# Fitting a nanobody to the helicase ARIP4like

How do you cover a surface where greasy side chains sit right beside charged ones? Nonpolar groups favor close packing away from water, while charges need either water or a partner. Our nanobody meets this problem on the helices and loops of the helicase ARIP4like, from Caligidae.

The target sequence: MALLKLNREKEAERDCTLAISLDPTYAKAYIRRAYARSGLKRYSDAITDYEKVLEIEPKNKMAKTEIEKLRLLDRSPSKKPLNPSPPLRKI

The starting nanobody: QVQLVESGGGSVQAGGSLRLSCVASGDTLSNYAMGWFRQAPGKEREGVAALRPSRGRTYYADSVKGRFTVSLDNAKNTVYLQMNSLKPEDTALYYCAAARRDSDGSLGDLPKIYWGQGTQVTVSA

Every structure and outcome here comes from computation rather than experiment. Residues are numbered sequentially along each chain, without an antibody scheme. Each mutant is made from the current lead, the best nanobody so far.

At the start, binder Phe37, Ala50, Ile113 and Trp115 together cover target Leu18 and Leu22. The binder's third variable loop, CDR3, uses the backbone of Leu107 and Gly108 to hydrogen-bond to target Tyr26.

## Alanine 97 to tryptophan, leucine 107 to histidine

This mutant ranks far worse. Binder Ala97 originally grazes target Leu22, and binder Leu107 rests on target Tyr26. The mutant cannot be placed reliably. Tryptophan may crowd the interface, but we cannot separate the two mutations.

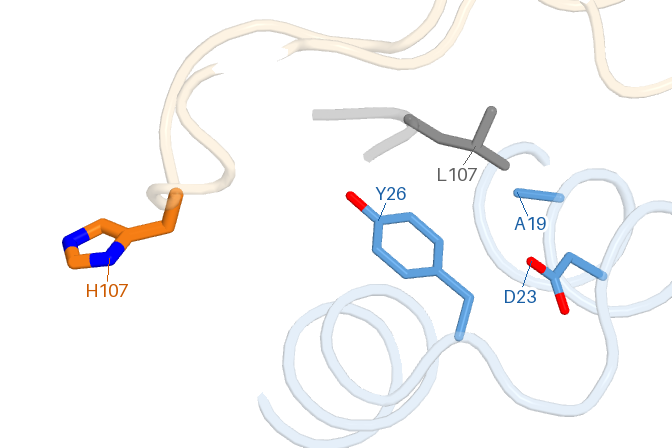
Leucine 107 to histidine, overlaid on the earlier pose, with the old side chain gray, the new one orange, and target Ala19, Asp23 and Tyr26 blue. Each close-up shows one of several predicted models, with close polar atoms joined by dashes; the text goes by what most predictions agree on, which may be fewer bonds.

## Alanine 33 to tyrosine, leucine 107 to isoleucine

Computed binding goes down with this pair. Binder Ala33, in CDR1, lies at the edge of target Leu22, where a ring may not fit, and isoleucine reshapes the side chain that meets target Tyr26. Without a dependable pose, either could be responsible.

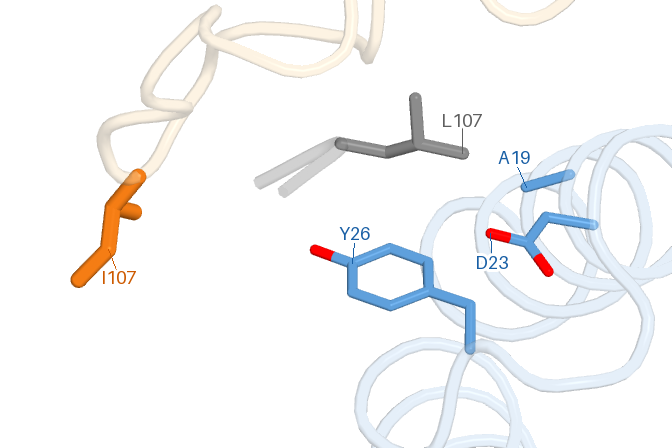
Leucine 107 to isoleucine, overlaid on the earlier pose near target Ala19, Asp23 and Tyr26.

## Alanine 97 to leucine

Leucine here ranks far worse. It replaces a methyl group that just reaches target Leu22, and no convincing complex emerges. Together with the tryptophan mutant, this suggests little spare room at the base of CDR3.

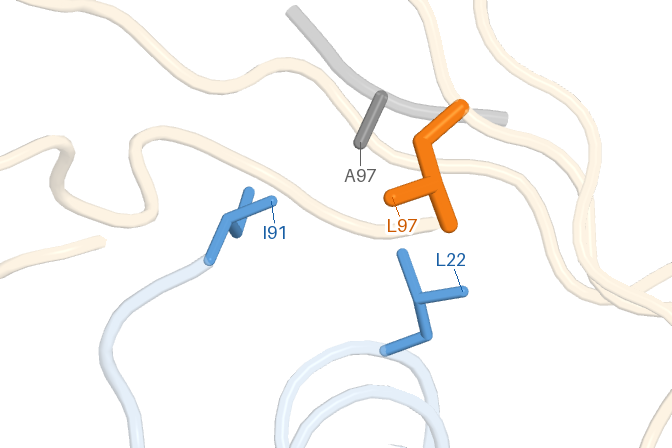
Alanine 97 to leucine, with target Leu22 and Ile91.

## Leucine 107 to tryptophan

With tryptophan, the ranking is about the same, so we keep the starting design. The ring finds no lasting partner, and binder positions 107 and 108 both let go of target Tyr26. Meanwhile, binder Ala33 settles against target Leu22 and binder Arg101 forms a salt bridge with target Asp23, which may compensate.

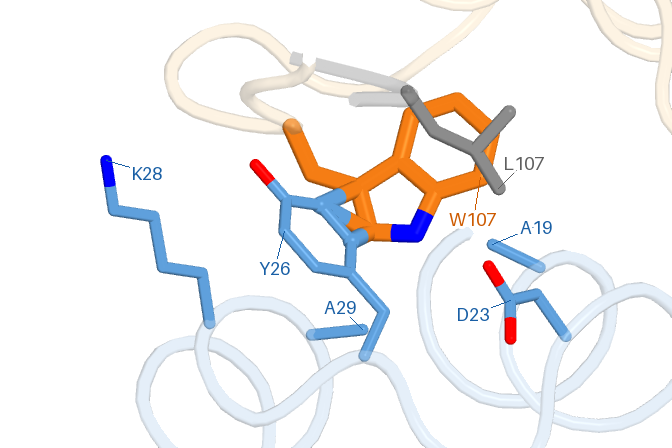
Leucine 107 to tryptophan, with the old binder overlaid on the new pose near target Asp23, Tyr26 and Lys28.

## Isoleucine 113 to valine

The valine mutant ranks worse. Binder Ile113 spans target Leu18 and Leu22, and valine is one carbon smaller. That could loosen the packing, although the new pose is too uncertain to show it.

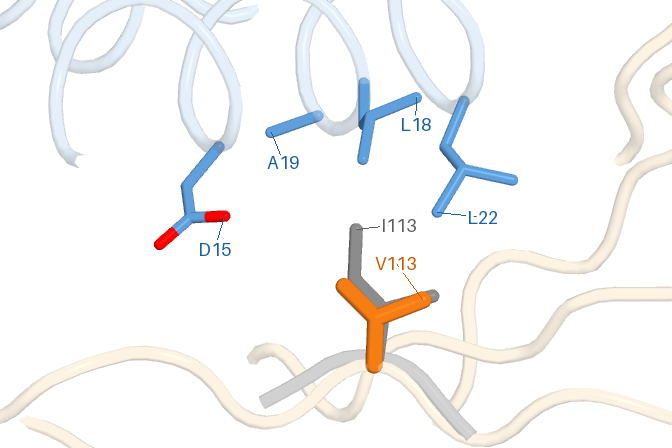
Isoleucine 113 to valine, overlaid on the earlier pose near target Leu18, Ala19 and Leu22.

## Alanine 97 to leucine, isoleucine 113 to methionine

Together, these mutations send computed binding down. Both original side chains face target Leu22, and the mutant has no trustworthy pose. Flexible methionine does not make the leucine acceptable, and its own effect is not tested alone.

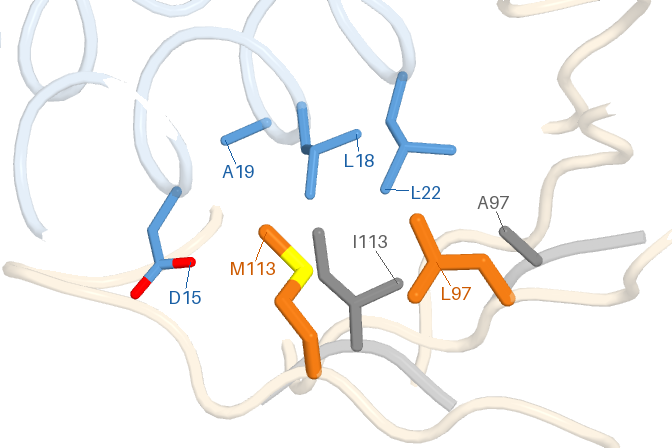
Isoleucine 113 to methionine and alanine 97 to leucine, with target Leu18, Ala19 and Leu22.

## Alanine 33 to isoleucine

Isoleucine at this position ranks worse. Alanine's light contact with target Leu22 gives way to an uncertain arrangement. A branched side chain may simply be too bulky, however well its chemistry matches leucine.

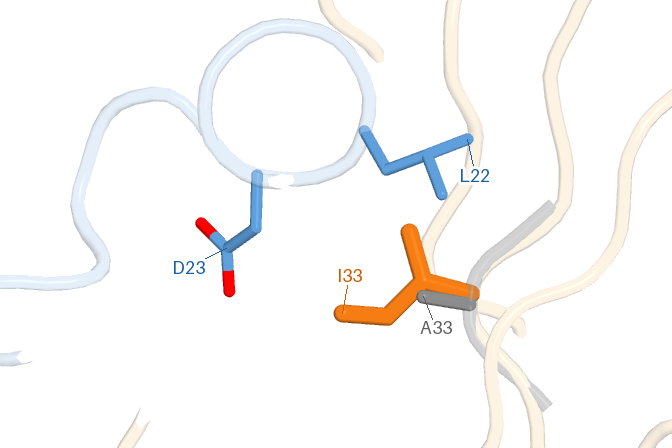
Alanine 33 to isoleucine, overlaid on the earlier pose near target Leu22 and Asp23.

## Arginine 55 to threonine

This mutant ranks better and becomes the current lead. Neither side chain at this CDR2 position holds on to the target, so local contacts do not explain the gain.

The pose does shift. Binder Ala33 now meets target Leu22, and binder Arg101 pairs with target Asp23. In exchange, target Tyr26 loses its packing with binder Leu107 and its hydrogen bond with binder Gly108, and binder Pro111 leaves target Ala19.

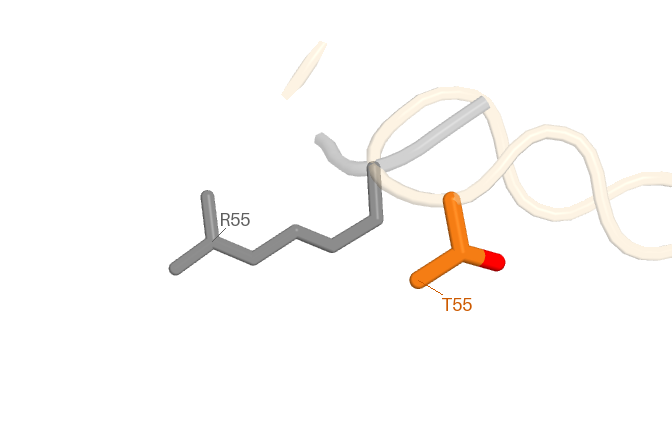
Arginine 55 to threonine, with no target residue near enough to draw.

## Isoleucine 113 to valine, alongside Thr55

On the new lead, valine ranks far worse. Binder Ile113 now lies against target Leu18 and Ala19, and shortening it again leaves the placement unresolved. Losses in both backgrounds suggest that isoleucine's reach matters.

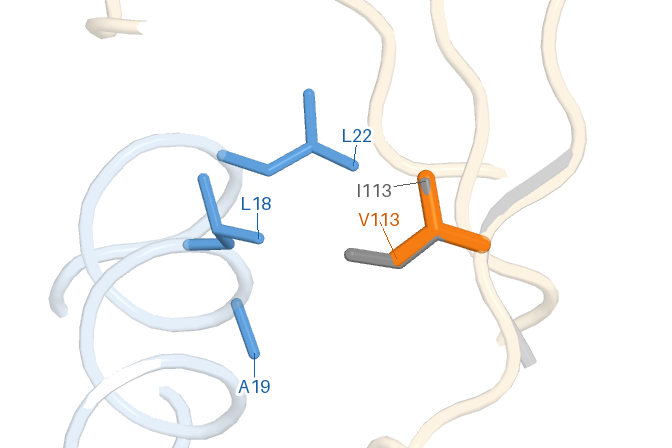
Isoleucine 113 to valine, overlaid on the earlier pose beside target Leu18, Ala19 and Leu22.

## Leucine 110 to valine

Computed binding goes up, and we carry Val110 forward with Thr55. Leucine touches target Cys16, Ala29 and Arg32, whereas valine touches target Ala12, Asp15 and Arg32. Binder Arg101, Leu107 and Pro111 also gain packing against target Tyr26, Arg32 and Ala19, respectively. The smaller side chain plausibly lets the loop sit closer.

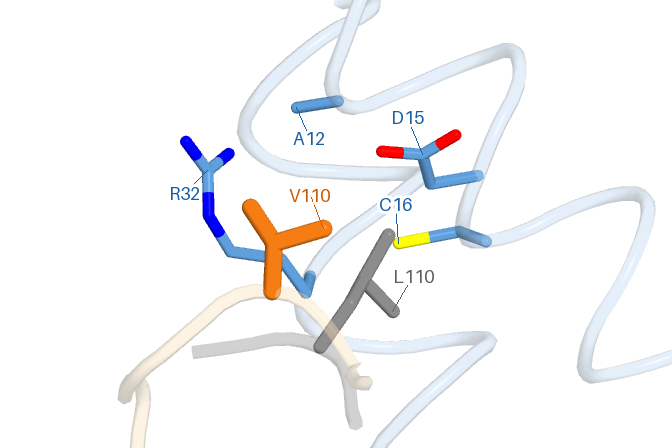
Leucine 110 to valine, with the old binder overlaid on the new pose near target Ala12, Asp15, Cys16 and Arg32.

## Arginine 52 to glutamate, glycine 108 to isoleucine

This pair ranks far worse. Binder Arg52 skims target Asp23 and Thr25, and glutamate puts a negative charge near that aspartate. Binder Gly108 brushes target Lys28 and Arg32, while isoleucine brushes only the latter. Binder Leu107 also loses target Arg32, though binder Arg101 gains a backbone hydrogen bond to target Tyr26. Repulsion is a plausible cause, but so is losing glycine's flexibility.

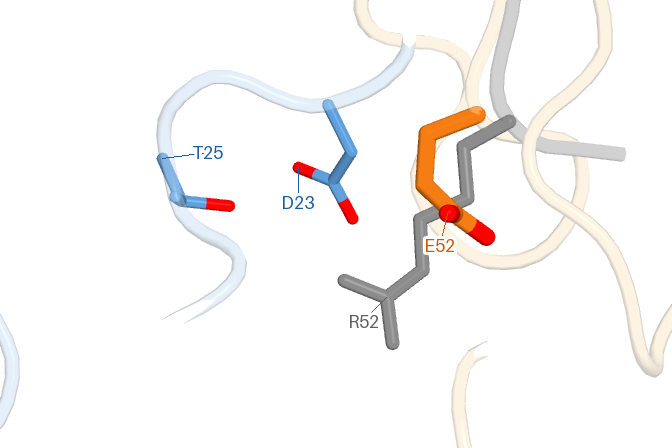
Arginine 52 to glutamate, with target Asp23 and Thr25.

## Arginine 57 to lysine

Lysine leaves computed binding about level, and the current lead stays. Arginine has no stable partner, and lysine only grazes target Lys90. Target Arg32 trades packing with binder Leu107 for a hydrogen bond to the backbone of binder Gly108, perhaps an even exchange.

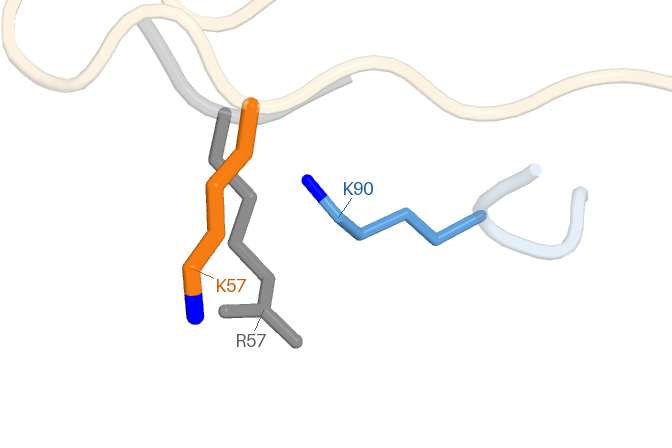
Arginine 57 to lysine, with target Lys90.

## Alanine 33 to histidine, aspartate 109 to serine

Here computed binding goes down sharply. Binder Ala33 rests on target Leu22, but histidine lies against target Asp23 instead. Binder Arg101 loses its salt bridge to that aspartate and its packing on target Tyr26, and binder Ala97 loses target Leu22. Position 109 hardly reaches target Arg32 either way. Crowding by histidine would fit the other mutants at 33, though serine may contribute.

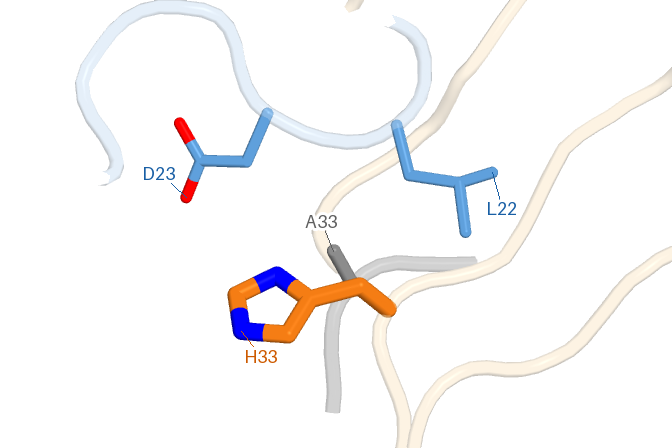
Alanine 33 to histidine, with target Leu22 and Asp23.

## Alanine 99 to valine, serine 103 to aspartate

This mutant ranks far better, and both mutations join the current lead. Valine turns a glancing contact with target Leu22 into real packing. Where serine only brushes target Lys28, aspartate lies against target Tyr26 and Ala27 and hydrogen-bonds to the backbone of target Ala27 and Lys28. A carboxylate suits the free amide groups at a helix's start, which may outweigh the nearby negative charge of target Glu57.

Binder Asp102 also gains a salt bridge to target Lys28, and binder Arg100 and Gly105 make backbone hydrogen bonds to target Tyr26 and Asn60, respectively. We cannot credit either mutation alone.

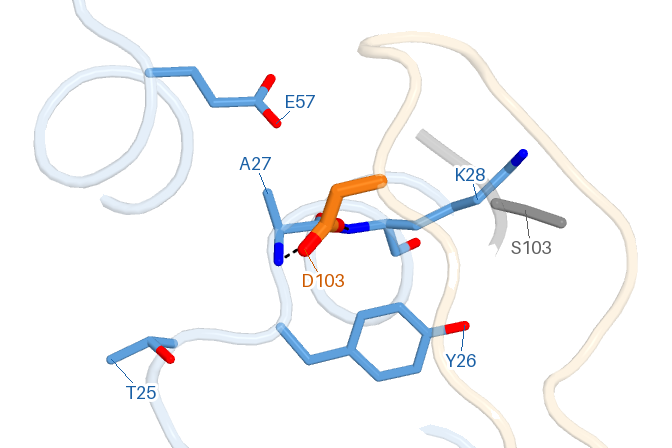
Serine 103 to aspartate, with the old binder overlaid on the new pose near target Tyr26, Ala27, Lys28 and Glu57.

## Valine 110 to methionine

Methionine ranks far worse. Of valine's contacts with target Ala12, Asp15 and Arg32, it keeps only Ala12. Binder Asp103 also loses its packing on target Tyr26 and its bonds to the target backbone, suggesting that the longer side chain displaces the loop.

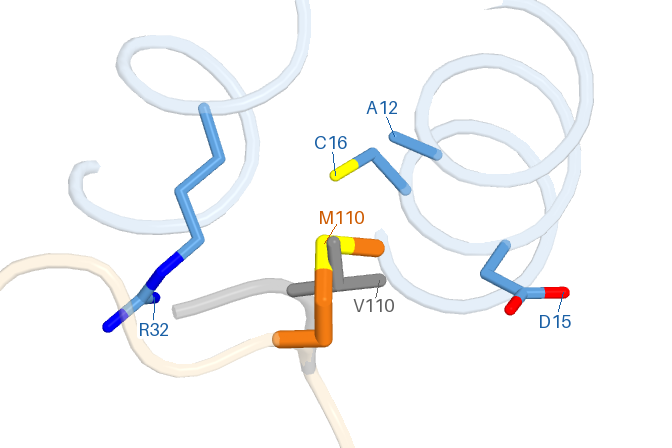
Valine 110 to methionine, with target Ala12, Asp15, Cys16 and Arg32.

## Valine 110 to tyrosine

With tyrosine, computed binding goes down steeply. The ring keeps target Ala12 and Arg32 but loses Asp15. Binder Asp109 gains a backbone hydrogen bond to target Arg32, yet binder Asp102 loses its salt bridge, and binder Asp103 loses its packing on target Tyr26 and its bond to target Ala27. Again, bulk here seems to disturb contacts farther along the loop.

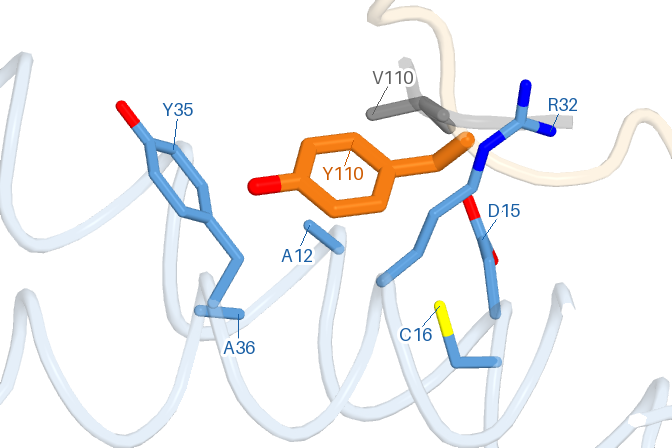
Valine 110 to tyrosine, with target Ala12, Asp15, Arg32 and Tyr35.

## What this target wants

The best design overall carries arginine 55 to threonine, alanine 99 to valine, serine 103 to aspartate and leucine 110 to valine. It ranks far better than the start, and its interface is predicted with confidence.

Its sequence: QVQLVESGGGSVQAGGSLRLSCVASGDTLSNYAMGWFRQAPGKEREGVAALRPSTGRTYYADSVKGRFTVSLDNAKNTVYLQMNSLKPEDTALYYCAAVRRDDDGSLGDVPKIYWGQGTQVTVSA

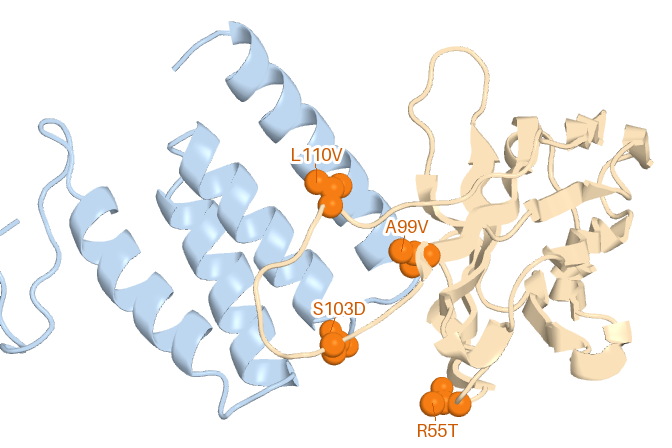
The final complex, with the target pale blue, the binder pale orange and the mutated side chains as orange spheres.

The predictions favor a closely fitted nonpolar cover for target Leu18, Ala19 and Leu22, built from binder Phe37, Trp115, Ile113, Pro111 and Val99, with small alanines at 33, 50 and 97. Compact Val110 is favored too, with binder Leu107 against target Ile31, Arg32 and Tyr35.

Around that core, they favor complementary polar groups: binder Arg52 and Arg101 for target Asp23, binder Asp102 and Asp104 for target Lys28, and binder Asp103 for the exposed helix backbone. Binder Thr55 is preferred to arginine, apparently indirectly.

They argue against enlarging binder positions 33, 97 or 110, against shortening Ile113 and, less certainly, against placing a negative charge beside target Asp23.